Student: Which surface of the target, a PIN domain-containing protein from Rhodobacterales, does this 86-residue minibinder cover?

The target is MKEPLMPYDETTQPEPPVYIVLDSNILIAEDLCGALQAVGPCRVLNVPHPDELIRVLDGEARISAAFLEMRYDQVVEAALDRALARRGARIVLTMGEDDEIKVAKQGWAMLVRPFTDDMVRGVLPPLVKGA

The starting binder is SDEARVEKLLERIGRWLLEQARESARNGGKPRPLDIDFEVELEDGEIFPWGTRWPGRQPFTEALAELTFAWVKQMFARYLERKAQR

Predicted structure:
Amino acid sequence: MKEPLMPYDETTQPEPPVYIVLDSNILIAEDLCGALQAVGPCRVLNVPHPDELIRVLDGEARISAAFLEMRYDQVVEAALDRALARRGARIVLTMGEDDEIKVAKQGWAMLVRPFTDDMVRGVLPPLVKGA
Amino acid sequence: SDEARVEKLLERIGRWLLEQARESARNGGKPRPLDIDFEVELEDGEIFPWGTRWPGRQPFTEALAELTFAWVKQMFARYLERKAQR
């Protein structure tokens, strides 16, 4: 029987991870939501446009991962990289393929289409117990 | 039914994807982007445009066409399931 590797955290139940899905294509957004929910309990915040994301983030202290239909430069120009980093989010670009080197240097992840449920699971950060 | 309409669309998409892979093979396997742009009208009159850009980072082989088709099928299945729950 395996026990947790966090010896001093005796009673706290982890909060479900919060994910952002920013994608204007409703089929892709629903597919990502379904893939994320298949991993385990979570809250998925679907945001259709980047202009709305800053406002959505105001209501969230922690974000586990953000899936962004954006290029690298668009994320930086919108200051979303800083906003998400402050919330602990792993950034996953679904349109980052032309920026592979920059994405890798930042420690962000990428999903290259077509992507599967296994690929989505593979880019998620590990679950973190309590805060 | 919405399922039947989507099934007919998926048959068209599947044939188109296979032809893209055959075109790629005839053209030496060079990577190229694909723009997938189809429409279907559902029973309630909703026009459901399906369009996405598939970035051509690798040769579009028949294996990749099969993966792409499976992804498209999954997306439509998930959408229709959620629509039916309303």

Tutor: It covers two hydrophobic patches, I26, L27 and I28 on a helix and P114 and F115 in a loop, bordered by charged target residues including E30, D31, E100, R113 and D117. The binder meets them mainly with its second strand and second helix. All structures and outcomes here are computed rather than measured, so real binding may differ.

Student: What is your verdict on the binder swaps G56→Y and R57→N together?

Tutor: Favourable; predicted binding goes up, and this variant becomes the current lead. In the binder's loop, Y56 grazes target D98, where glycine has no steady partner, while N57 gives up arginine's contacts with target E97 and E100. The contacts don't explain the gain, and neither swap can take sole credit.

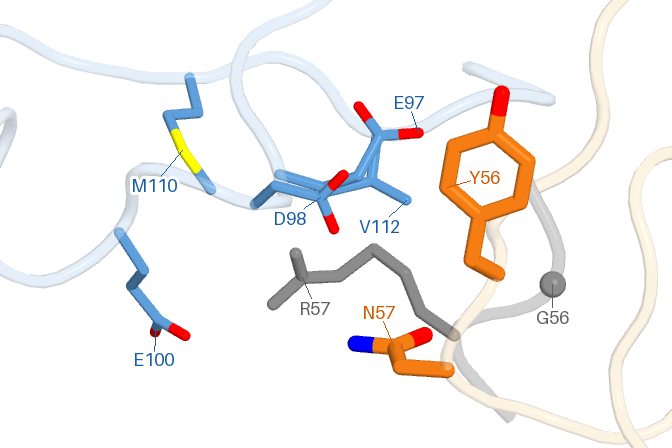
G56→Y and R57→N near target E97, D98 and E100, with old side chains gray, new ones orange and target residues blue. Here and below, any dashes link polar atoms that lie close in one sampled model; a bond that most other predictions lack is treated as absent in the text.

Student: Should R86→I be avoided?

Tutor: Not necessarily; it is predicted to be neutral, and the lead stays. The binder's last residue loses its salt bridge to target E30, suggesting that this terminal charge pair contributes little.

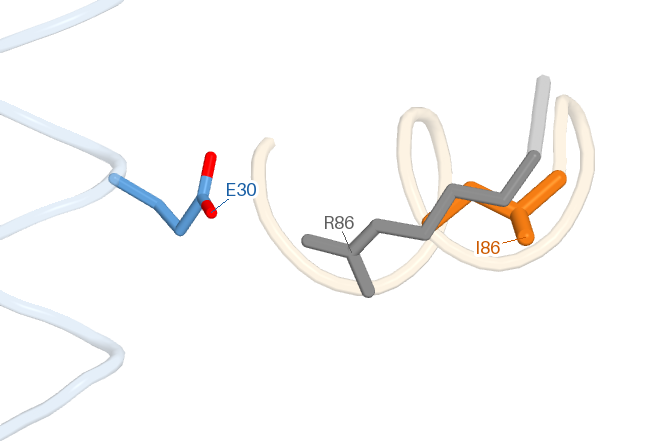
R86→I beside target E30.

Student: I'm deciding whether to order Q74→R. Does it bind better or worse than the current lead?

Tutor: Neither; modelled binding is about the same, so Q74 stays. On the binder's second helix, glutamine hydrogen-bonds to target D31. Arginine makes a salt bridge there and bonds to the target's F115 backbone, but the cost of immobilising a longer, charged side chain may offset that.

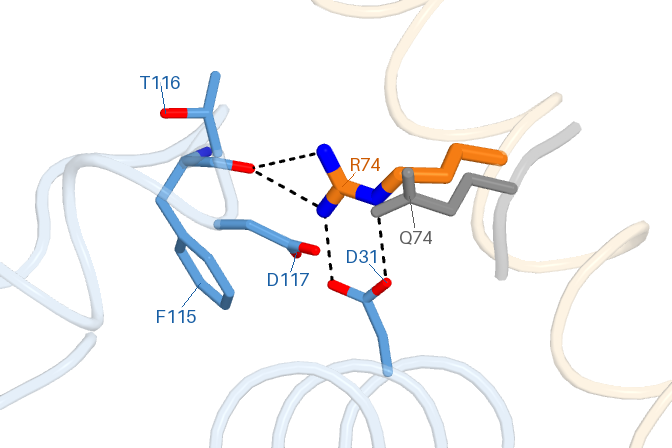
Q74→R with target D31, F115 and D117.

Student: Would R53→E, T68→M and R78→N together compromise the binder's hold?

Tutor: Yes, the predicted hold weakens, so none is kept. On the strand, position 53 trades a light touch on target R113 for a salt bridge to target R71. On the helix, M68 rests against target P114, which threonine only grazes. N78, however, makes just a hydrogen bond to target D31, losing arginine's packing and salt bridges to D31 and D117. That loss may outweigh the gains, though the swaps aren't separated here.

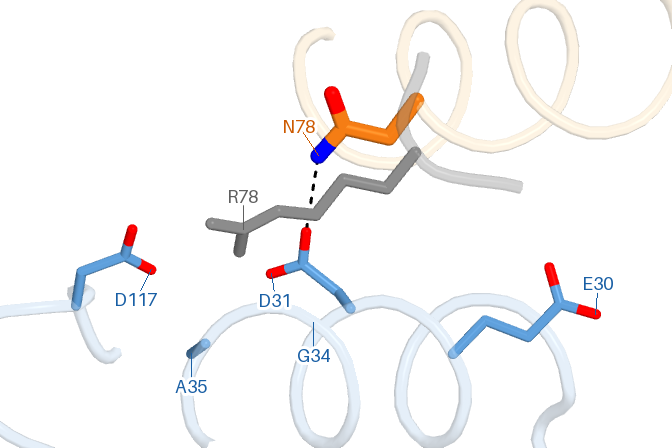
R78→N with target D31, G34 and D117.

Student: How should M75→F rank against the current lead?

Tutor: Below it in predicted binding, so M75 stays. Either side chain reaches from the binder's helix to target L27, I28 and D31. The partners don't explain the drop, but flexible methionine may fit this space better than a rigid ring.

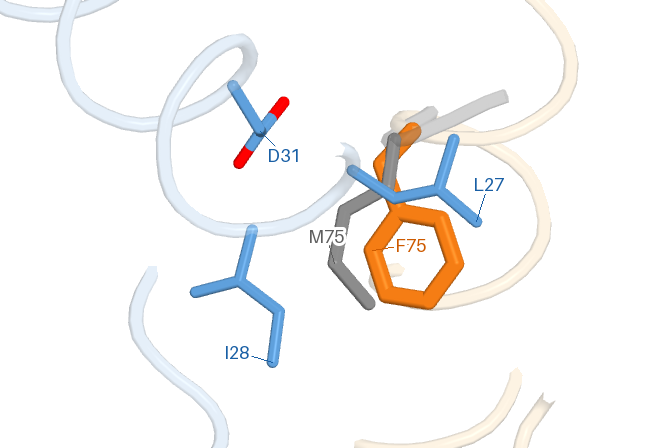
M75→F against target L27, I28 and D31.

Student: And your verdict on M75→E?

Tutor: Very unfavourable; predicted binding falls sharply, and the swap is dropped. The binder can no longer be placed reliably. Glutamate would put a negative charge against the target's hydrophobic L27 and I28 and beside acidic D31, probably a poor match on both counts.

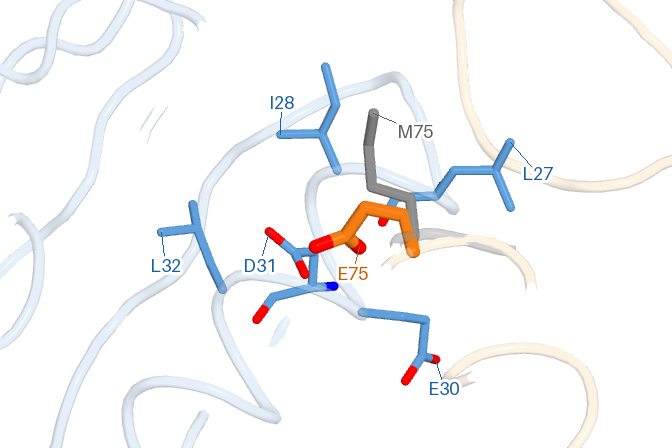
M75→E laid onto the earlier design's pose, near target L27, I28 and D31.

Student: Should I avoid combining R53→G, W71→R and R86→E?

Tutor: Yes, computed binding drops steeply, no dependable arrangement emerges, and the lead stands. On the binder's helix, W71 lies against target I28, R113, P114 and F115, and hydrogen-bonds to D31 and the F115 backbone. Arginine is unlikely to replace that broad ring. Glycine may also loosen the strand beside target R113, and E86 may repel target E30, so the blame could be shared.

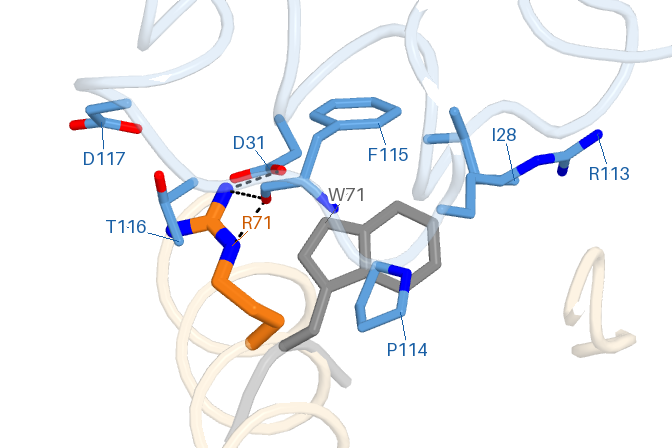
W71→R among target I28, D31, R113, P114 and F115.

Student: Suppose I order F48→V, W54→I and N57→R together. Is that better or worse?

Tutor: Better; predicted binding improves, making this the current lead. On the strand, V48 keeps target L27 but lets go of I26, while I54 covers target R113 and P114 as tryptophan does. In the loop, R57 restores the salt bridge to target E100 that asparagine lacks, and P55 settles against target E97. Valine and isoleucine generally suit strands, which may help, but the gain belongs to the set.

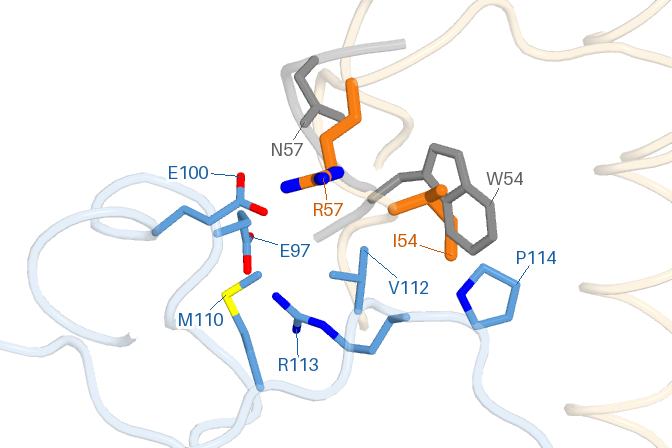
W54→I and N57→R with target E97, E100, R113 and P114.

Student: Would W71→T with Y79→N compromise the hold?

Tutor: Yes, severely in the prediction, which leaves the binder's placement uncertain. Neither is kept. Threonine is too small to span tryptophan's site between target I28 and F115, and asparagine is a poor substitute for the helix's Y79 ring against target I26, L27 and E30. Losing both aromatic surfaces plausibly removes too much packing.

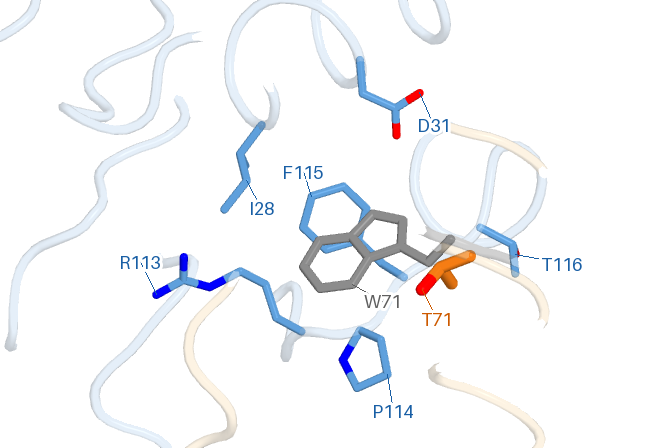
W71→T among target I28, D31, P114 and F115.

Student: Where does R78→S alone rank?

Tutor: Below the current lead in modelled binding, so R78 stays. Arginine forms salt bridges with target D31 and D117, bonds to the D31 backbone and lies along G34 and A35. Serine makes no lasting contact. As with the earlier variant containing N78, both reach and positive charge appear to matter.

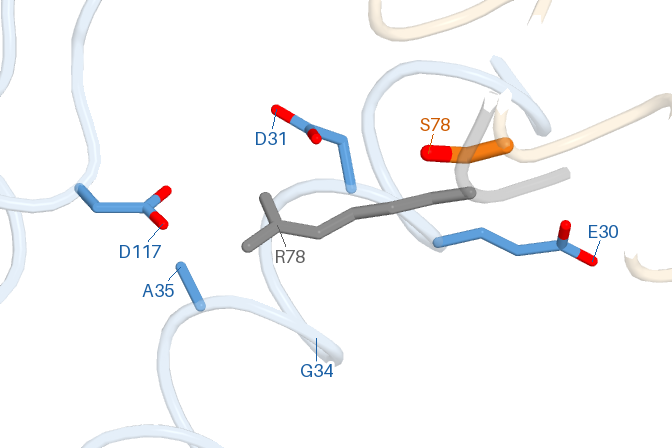
R78→S with target D31, G34, A35 and D117.

Student: What verdict would you give Y79→F?

Tutor: Neutral; expected binding is flat, and Y79 remains. Phenylalanine still covers target I26 and L27 but loses E30, suggesting that the hydroxyl is dispensable while the ring is present.

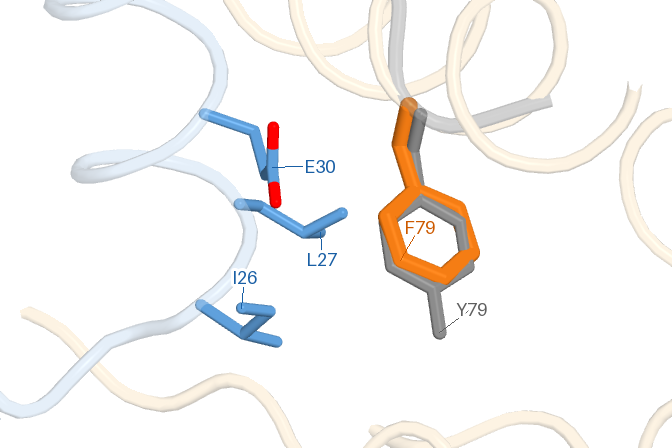
Y79→F beside target I26, L27 and E30.

Student: Is G51→E one to avoid?

Tutor: No, it boosts predicted binding and joins the current lead. Glycine's backbone bond to target N25 gives way to a light touch, while binder P49 and R53 gain backbone bonds to target N25 and R113, respectively. The strand may sit better, but some helix contacts are lost too, so the cause is unclear.

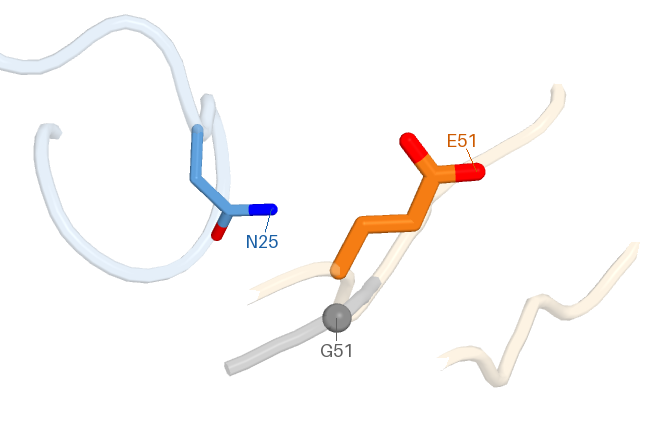
G51→E beside target N25.

Student: If I order R82→K, should I expect better or worse binding?

Tutor: Neither; the prediction is about the same, and R82 stays. Near the end of the binder's helix, lysine keeps the salt bridge to target E30 but loses arginine's contacts with C33, G34 and Q37. Either positive side chain seems adequate.

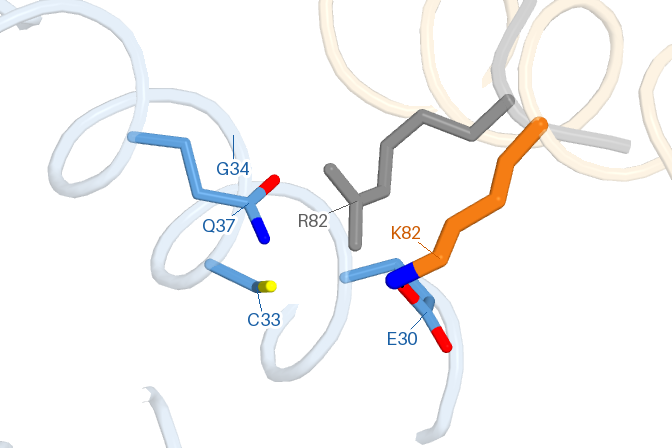
R82→K with target E30, C33, G34 and Q37.

Student: Would E51→R plus M75→L loosen the hold?

Tutor: Yes, it is predicted to loosen, so the lead is unchanged. R51 makes a backbone bond to target N25, which E51 only brushes, and L75 meets the same target L27, I28 and D31 as methionine. The contacts offer no clear explanation; the charge reversal, leucine's branched shape or both could be responsible.

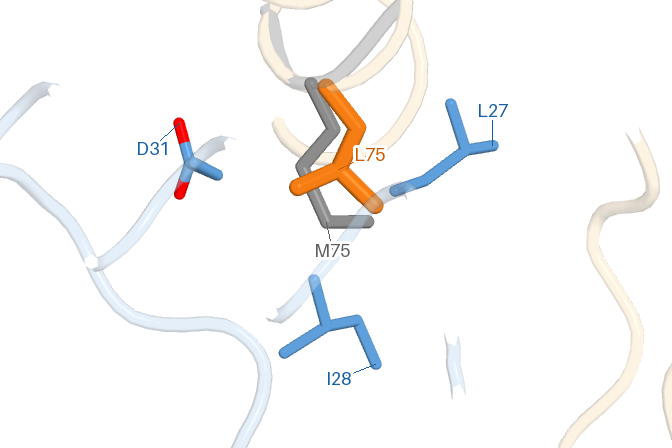
M75→L against target L27, I28 and D31.

Student: How does W50→L rank?

Tutor: Above the current lead in predicted binding, so it takes over. Leucine rests on target L27 just as tryptophan does. Further along, binder I54 gains packing with target P114, P55 meets target R113, and R57 moves its salt bridge from target D98 to E100. A smaller side chain may let the strand and loop settle more comfortably.

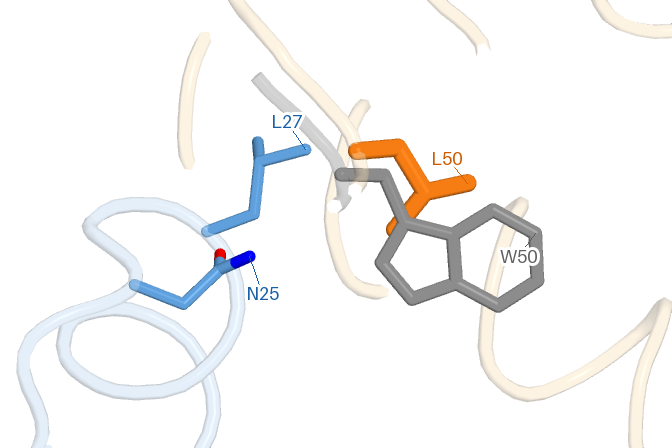
W50→L beside target N25 and L27.

Student: What is the verdict on I54→L, Q74→L and Y79→E together?

Tutor: Strongly unfavourable; computed binding falls a long way, with no trustworthy placement, and none is kept. E79 would put charge against the target's hydrophobic I26 and L27. L74 cannot make glutamine's hydrogen bonds to target D31 and D117, and L54 changes the shape facing target R113 and P114. Any of these could contribute.

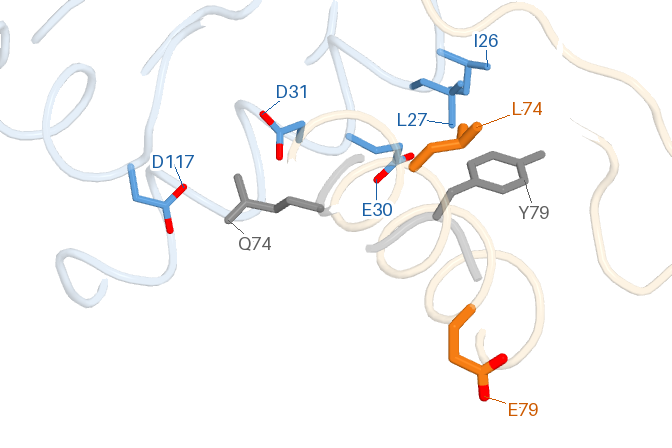
Y79→E and Q74→L laid onto the earlier design's pose, near target I26, L27, D31 and D117.

Student: Which design is best overall?

Tutor: The lead that gains W50→L, which ranks far above the start in predicted binding and has a confidently modelled interface. It also carries F48→V, G51→E, W54→I and G56→Y, with position 57 back to arginine.

Its sequence is SDEARVEKLLERIGRWLLEQARESARNGGKPRPLDIDFEVELEDGEIVPLETRIPYRQPFTEALAELTFAWVKQMFARYLERKAQR

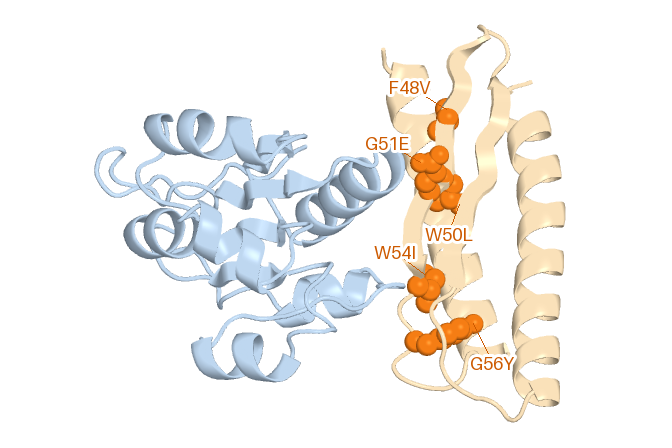
The whole final complex, with the target pale blue, the binder pale orange and side chains that differ from the start as orange spheres.

Student: So what does this target want from a binder?

Tutor: The predictions favour a binder helix with W71 spanning the two hydrophobic patches, flexible M75 against target L27 and I28, long, positive R78 between target D31 and D117, and an aromatic ring at 79 over target I26 and L27. The case for W71 rests on its contacts and on combined swaps.

Along the binder's strand and loop, they favour leucine over tryptophan at 50, glutamate over glycine at 51 and, as a group, V48, I54 and an R57 that reaches target E100. Binder positions 74, 82 and 86 tolerate arginine, lysine and isoleucine, respectively. The predictions argue against shortening R78, putting a ring at 75, stripping the helix of its contacting aromatics, or placing negative charge on the patch around target L27.